# A nanobody against a bacterial DUF3303 protein

The target was a bacterial DUF3303 domain-containing protein.

Target sequence: METQFGHERFWTTFVEDHKDGFAGFRLHRERFGKTTVAAEVLVWDATGGFAVQTFNGDVPVEIIEALIAEARQQVRVQ

Starting nanobody, numbered sequentially along the chain: QVQLQESGGGLVQPGGSLRLSCAASGFTSSIKSYGWFRQAPGKEREFVAASSVRDGSTNYADSVKGRFTISTDNAKNTVYLQMNSLNSGDTAVYYCAAKKYDYRSGYRPIIILYWGQGTQVTVSS

Structure prediction before any mutation:
């Protein structure tokens, strides 16, 4: 996803071959020209394996909801 | 397609050891990582261990660190879980899992997960 929320811009990147063997979606935050990592969703099991970790302060609930929704769309169980 | 078949489960006394195996078959060359999960009755499935195919790096749940070891035999397409110092909290169905990415669906990859059928581990006094 990519979206504006107040004075901040949020976007996600796909992270494959994560150090611990997980894959995930990293949430970036830009404010006043500075970019930080705001959250990560680690995905192993679409039915219950999602874990969300936030960094460097609070993330709006609406942004966390969008991050989770994107992660669910990108995982298939076969 | 990829199929995963676990084996090696059983009944074991506290303090004992058990080695689980997971044979992978089908188109396995595209798998990026293997993992072990477990589910005890009335609980959600939980992560146990994972191993990256690319660099062999491993990760473990805190509850099993130092007691469990994930390993692979690439010649046999087999993933193992060595479980030592078992206790009653380790009683569960253990599932082998595999992960690959599918780039055919567009700009962002789809993560494809495969699960085995599970093998029962029971730790009883």
């Amino acid at each position: 996803m990519e979206t504006q929320f107040g004075h901040e811009r949020f976007w996600t990147t796909f992270v494959e071959d994560h150090k611990d063997g997980f894959a995930g979606f990293r949430l970036h935050r830009e404010r006043f020209g500075k970019t930080t990592v705001a959250a990560e969703v680690l995905v192993w099991d679409a039915t219950g394996g999602f874990a969300v970790q936030t960094f460097n302060g609070d993330v709006p609930v609406e942004i966390i909801e969008a991050l989770i929704a994107e992660a669910r769309q990108q995982v298939r169980v076969q | 397609q990829v199929q995963l078949q676990e084996s090696g489960g059983g009944l074991v006394q506290p303090g004992g050891s058990l080695r689980l195996s997971c044979a992978a078959s089908g188109f396995t060359s595209s798998i990026k990582s293997y993992g072990w999960f477990r589910q005890a009755p009335g609980k959600e499935r939980e992560f146990v261990a994972a191993s990256s195919v690319r660099d062999g790096s491993t990760n473990y749940a805190d509850s099993v660190k130092g007691r469990f070891t994930i390993s692979t035999d690439n010649a046999k397409n087999t993933v193992y879980l060595q479980m030592n110092s078992l206790n009653s909290g380790d009683t569960a169905v253990y599932y082998c899992a595999a992960k690959k990415y599918d780039y055919r669906s567009g700009y962002r990859p789809i993560i494809i997960l495969y699960w085995g059928q599970g093998t029962q581990v029971t730790v009883s006094s």

All structures and binding effects here were computed, not measured, and may be mistaken.

## Positions across the binder's CDR loops

The first step changed the binder's Arg54 to Lys in CDR2 and Lys99 to Ser in CDR3. Neither old residue had assignable contacts, because the starting design could not be placed reliably on the target. Computed binding went down, and the start remained the running best. The variant's placement was also uncertain, leaving the loss unexplained.

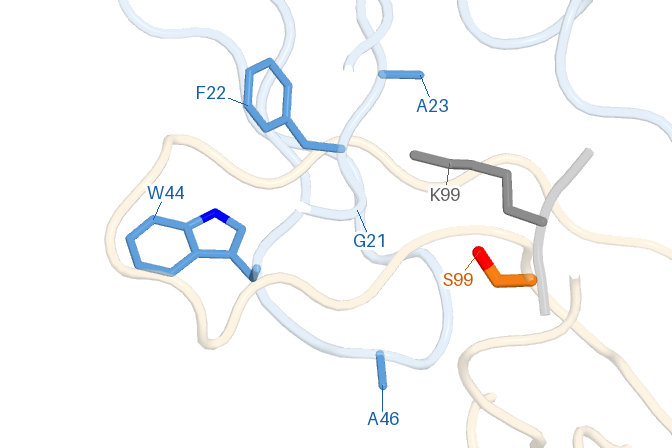
Lys99 to Ser is shown with the old side chain in gray, the new one in orange, and target residues including Gly21 and Trp44 in blue. In every panel, a dashed line is a polar contact in that particular model; the text goes by what most predictions agree on, which may be fewer bonds.

Step 2 paired Arg54 to Lys with Ile112 to Ala in CDR3, again with no known contacts. The pair was computed to be unfavorable, and no clear binding mode emerged. Lys54 was common to both steps but was never tested alone.

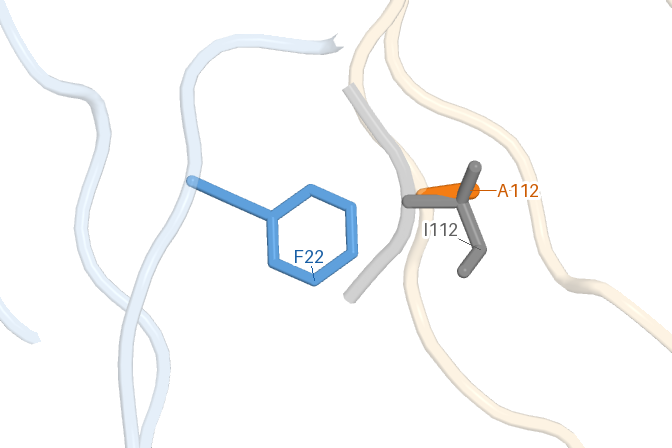
Ile112 to Ala appears with target Phe22, with the old binder laid onto the new pose.

In step 3, Ser33 to Thr in CDR1 accompanied Tyr103 to Ile in CDR3, both at positions without defined partners. Computed binding stayed about level, and the edits were dropped. The model remained too uncertain to interpret.

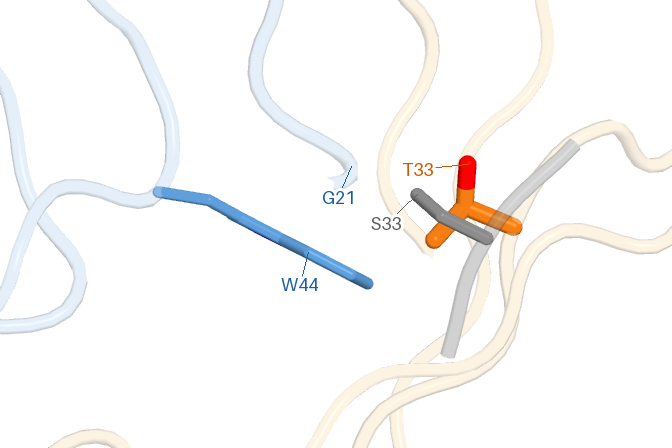
Ser33 to Thr is shown with target Gly21 and Trp44.

Step 4 changed Ser33 to Met and Lys99 to Arg, whose original contacts were likewise unknown. The edits were predicted to stabilize the complex, and this variant became the running best. The nanobody now had a defined placement. Met33 lay against the target's Gly21 and Trp44, while Arg99 hydrogen-bonded to the Gly21 backbone and also rested on Trp44. A flexible thioether and a flat guanidinium group both suit an indole ring, so either edit, or both, may have helped.

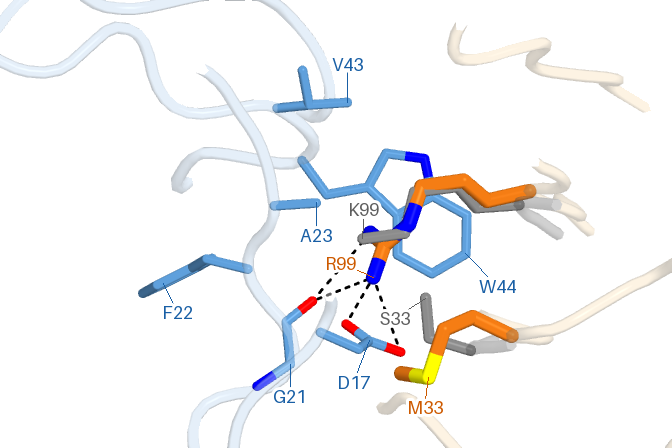
Ser33 to Met and Lys99 to Arg are drawn with target residues including Gly21, Ala23 and Trp44.

## The CDR3 strand and the CDR2 rim

Step 5 made Ile111 to Met and Leu113 to Phe. Ile111 had sat among the target's Phe14, Phe25, Val43 and Val75, and Leu113 against its Val43, Trp44, Val75 and Val77. Their backbones had paired, strand fashion, with target Gln74, Arg76 and Gln78. Computed binding went down, and the placement became uncertain. Both replacements were hydrophobic, which suggested that shape mattered at one or both sites.

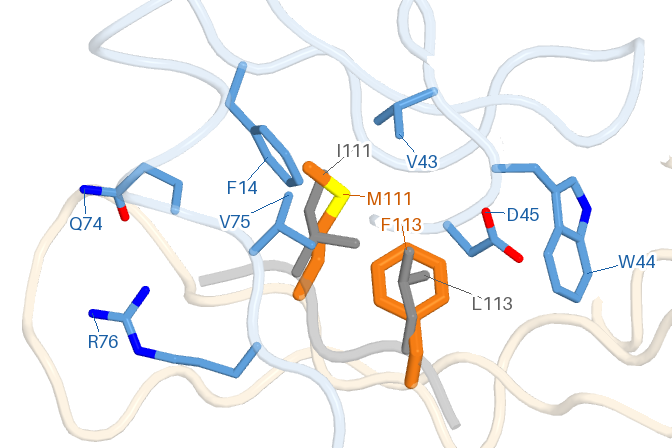
Ile111 to Met and Leu113 to Phe appear with target residues including Phe14, Val43, Trp44 and Val75.

The only edit in step 6 was Ser57 to Asp, at a CDR2 position with no consistent target contact. It was computed to be roughly neutral, and the running best stood. Asp57 grazed the target's His18 and Lys19, while the binder's Ala97 lost contact with target Trp44. So glancing an approach to a lysine probably offered the carboxylate little.

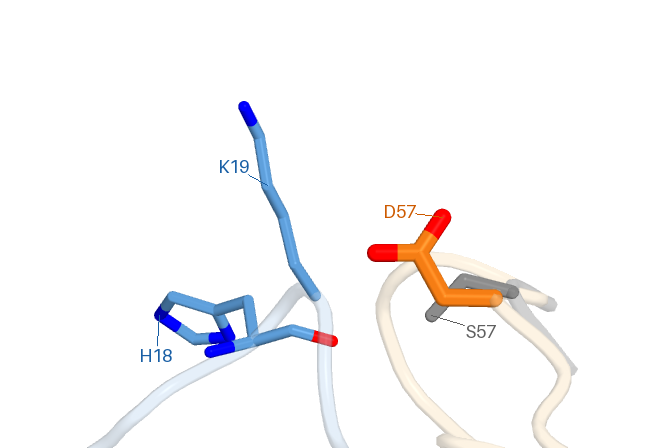
Ser57 to Asp is shown with target His18 and Lys19.

Step 7 combined Asn59 to Lys with Pro109 to Arg. Asn59 had touched the target's Asp20, and Pro109 its Phe14. The combination was predicted to destabilize the complex greatly, and no dependable arrangement remained. Proline can both lie against an aromatic ring and stiffen a loop, so its loss was a plausible cause, although Lys59 could have contributed.

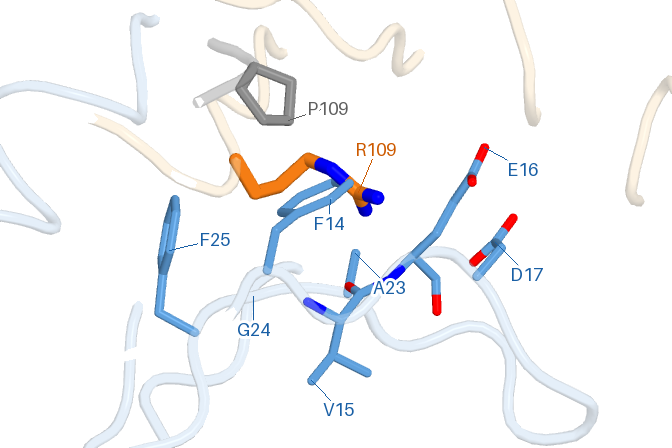
Pro109 to Arg is laid onto the earlier pose, with target residues including Phe14, Glu16 and Phe25.

In step 8, Ile111 to Ser altered the residue lodged among the target's Phe14, Phe25, Val43 and Val75. Computed binding went down sharply, and the model no longer settled on a binding mode. This single edit isolated the importance of position 111. A small polar serine presumably left the hydrophobic pocket unfilled, even though its backbone could in principle still pair with the target.

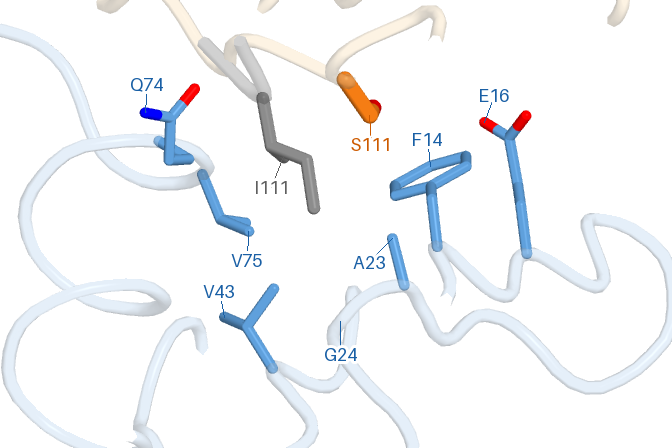
Ile111 to Ser is drawn with target residues including Phe14, Val43 and Val75.

## Around the target's Trp44 and Phe14

Step 9 changed Tyr34 to Ser and Leu113 to Arg. Tyr34 had only brushed the target's Trp44, whereas Leu113 had nestled against that ring and the nearby valines. The pair was computed to be strongly unfavorable, and its contacts could not be resolved. Burying a charge in that nonpolar patch was probably costly, and removing Tyr34 may also have disturbed the nanobody's own packing.

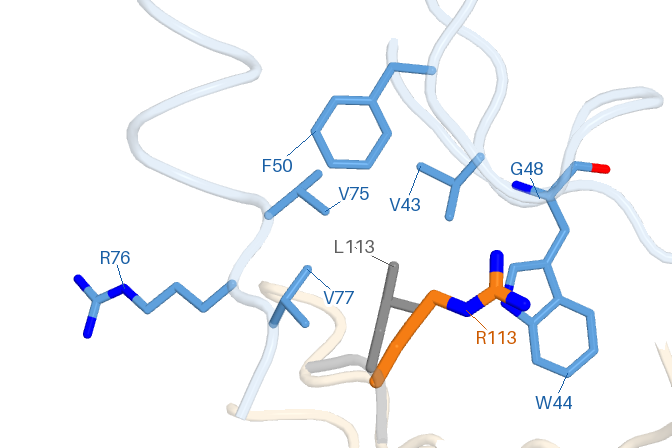
Leu113 to Arg is laid onto the earlier pose, with target residues including Val43, Trp44, Val75 and Val77.

Tyr101 to Trp and Tyr114 to Leu came together in step 10. Tyr101 had lain against the target's Phe14, Glu16 and Ala23, and Tyr114 against its Gln78. Computed binding went far down, and the placement was lost. The larger indole may have crowded the Phe14 site, but its effect could not be separated from the loss of the ring at 114.

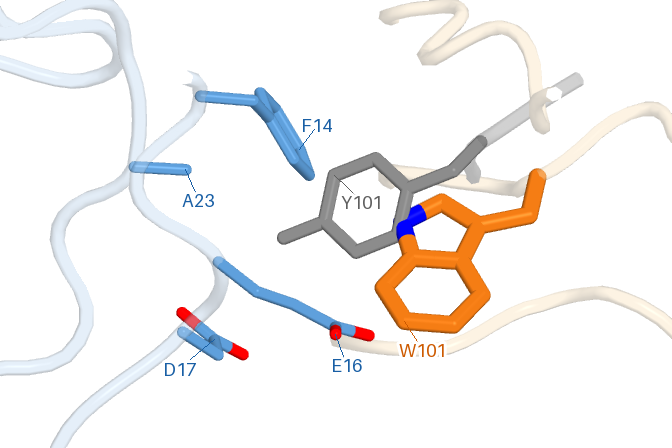
Tyr101 to Trp is laid onto the earlier pose, with target Phe14, Glu16, Asp17 and Ala23.

Step 11 introduced Asn59 to Val and Ala98 to Tyr. Asn59 had contacted the target's Asp20, and Ala98 had just reached its Trp44. These edits were predicted to destabilize the complex severely, leaving no trustworthy contacts. Valine offered no polar group to the Asp20 loop, and tyrosine may have been too bulky for the base of CDR3. Either could have been responsible.

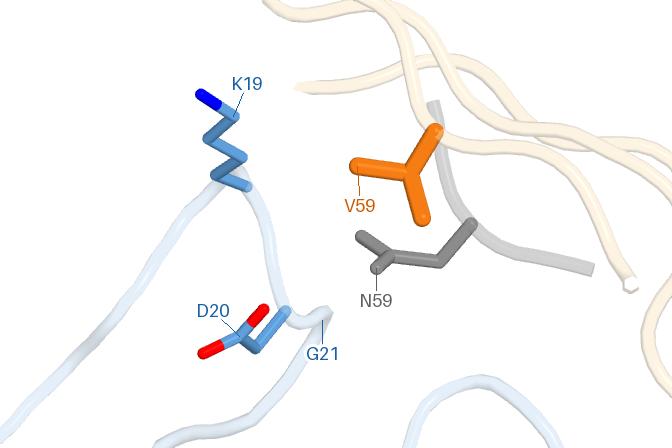
Asn59 to Val appears with target Lys19, Asp20 and Gly21.

Step 12 made Ala97 to Val and Leu113 to Pro. Both old residues had touched the target's Trp44, and the Leu113 backbone had bonded to target Arg76 and Gln78. The result was computed to be highly unfavorable, with no reliable placement. Proline lacks an amide hydrogen and likely interrupted the strand pairing, while valine may have added crowding.

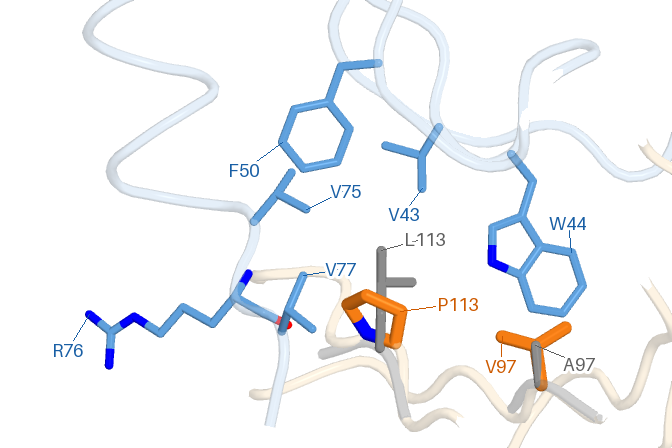
Ala97 to Val and Leu113 to Pro are laid onto the earlier pose, with target residues including Trp44, Val75 and Arg76.

## The target's helix and neighboring strands

In step 13, Ser57 to Asp was joined by Arg108 to Leu. Ser57 had no regular partner, while Arg108 had hydrogen-bonded to the target's Thr12 and formed a salt bridge with Glu70 on its helix. Computed binding went up greatly, and both edits entered the running best.

Leu108 fitted against target Thr12, Thr13, Phe25, Glu70 and Gln74, with a hydrogen bond from its backbone to Gln74. The binder's Tyr107 gained hydrogen bonds to the backbones of target Met1 and Thr12. Asp57 touched target Lys19, and Leu113 lost contact with target Val43. Since Asp57 alone had been neutral, Leu108 probably supplied most of the gain. Snug nonpolar packing seemed to be worth more here than the salt bridge it replaced.

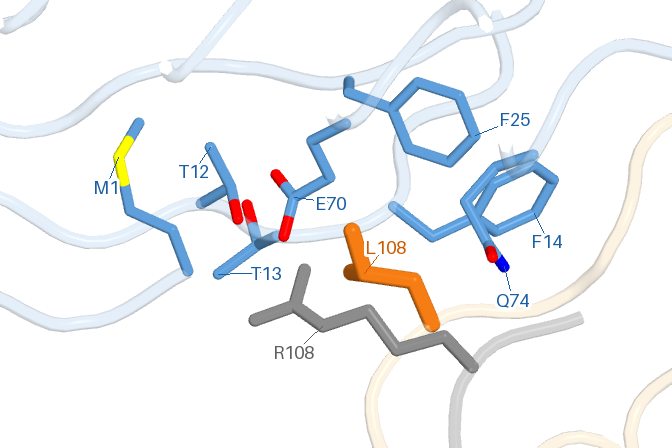
Arg108 to Leu is shown with target residues including Thr12, Phe25, Glu70 and Gln74.

Step 14 changed Tyr101 to Asn and Leu113 to Phe. Tyr101 had covered the target's Phe14, Glu16 and Ala23 and hydrogen-bonded to Glu16, while Leu113 had met its Trp44, Val75 and Val77. The edits were predicted to destabilize the complex. Asn101 retained only Phe14. Phe113 kept the backbone pairing but exchanged Val77 for Val43. Elsewhere, the binder's Leu108 gained target Phe14, but its Phe37, Phe47 and Ala50 lost interactions with target Gly48, Ala46 and Trp44, respectively. Asparagine was probably too short, and phenylalanine may have nudged the Trp44 loop away from the framework.

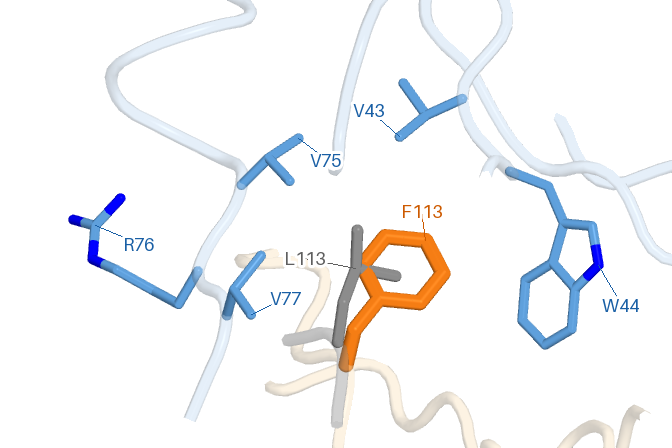
Leu113 to Phe appears with target Val43, Trp44, Val75, Arg76 and Val77.

Step 15 paired Gly35 to Asn with Tyr101 to Arg. Gly35 had made faint contact with the target's Trp44, and Tyr101 had occupied the site at its Phe14 and Glu16. Computed binding went down steeply, and the binding mode became unclear. Any attraction between arginine and Glu16 apparently failed to offset the lost aromatic ring, the added bulk at 35, or both.

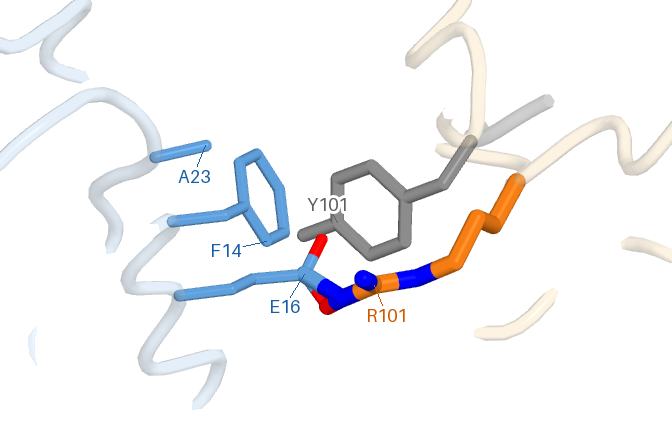
Tyr101 to Arg is drawn with target Phe14, Glu16 and Ala23.

## The target's His18 loop and hydrophobic pocket

Step 16 made Asp55 to Glu, lengthening a CDR2 side chain that had hydrogen-bonded to the target's His18. The edit was computed to be favorable and joined the running best. Glu55 rested against His18 without that hydrogen bond. The extra methylene may have allowed a more comfortable fit with the same charge, though the contacts alone did not explain the gain.

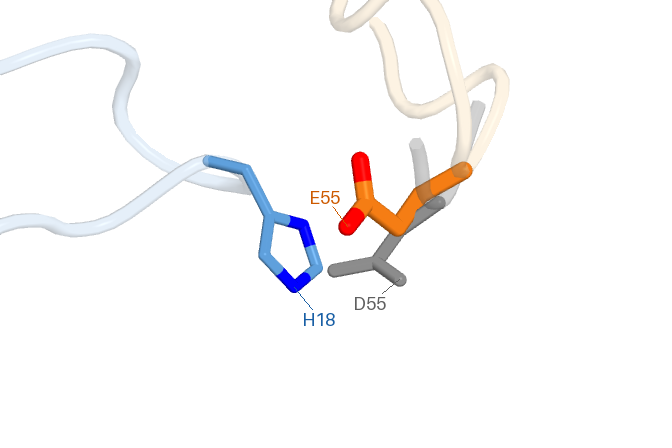
Asp55 to Glu is shown with target His18.

Step 17 changed Ile111 to Pro. The isoleucine had filled the pocket of target Phe14, Ala23, Phe25, Val43 and Val75, with its backbone paired to target Gln74 and Arg76. The edit was predicted to destabilize the complex greatly, and the nanobody could no longer be placed with confidence. Proline probably compromised both roles, removing a backbone hydrogen-bond donor and filling the pocket poorly.

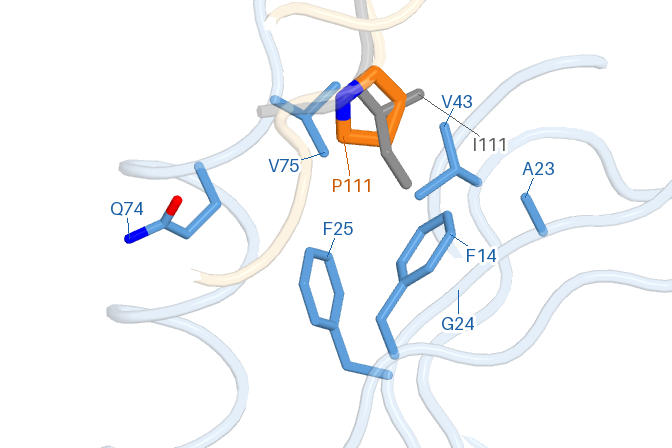
Ile111 to Pro appears with target residues including Phe14, Phe25, Val43 and Val75.

## The whole interface

The best design overall came from step 16, with computed binding far above that of the start. It carried Ser33 to Met, Asp55 to Glu, Ser57 to Asp, Lys99 to Arg and Arg108 to Leu, and its interface was modelled with confidence.

Final sequence: QVQLQESGGGLVQPGGSLRLSCAASGFTSSIKMYGWFRQAPGKEREFVAASSVREGDTNYADSVKGRFTISTDNAKNTVYLQMNSLNSGDTAVYYCAARKYDYRSGYLPIIILYWGQGTQVTVSS

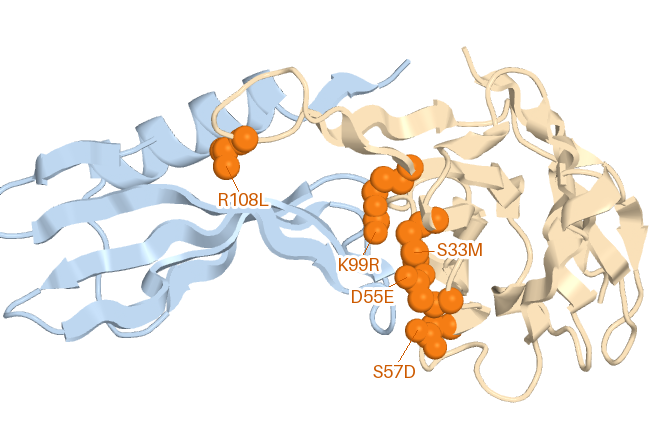
The final complex shows the target in pale blue and the binder in pale orange, with side chains that differ from the start as orange spheres.

The predictions favored a binder whose CDR3 paired with the target's backbone from Gln74 to Gln78 and presented aliphatic side chains: leucine at 108 beside the helix, isoleucine at 111 in the pocket, and leucine at 113 against the valines. Around target Gly21 and Trp44, they favored Met33 and Arg99 together, with the framework's Phe37, Arg45, Phe47 and Trp115 meeting the adjoining target loop. Tyr101 and Pro109 covered target Phe14. At the polar rim, glutamate was preferred to aspartate at 55 beside target His18, while Asp57 showed no benefit on its own.

The predictions argued most directly against serine or proline at 111. With less certainty, because the edits came in pairs, they also disfavored charge, proline or an aromatic ring at 113, replacement of Asn59, Tyr101 or Pro109, and larger side chains at 35, 97 and 98 near the target's Trp44.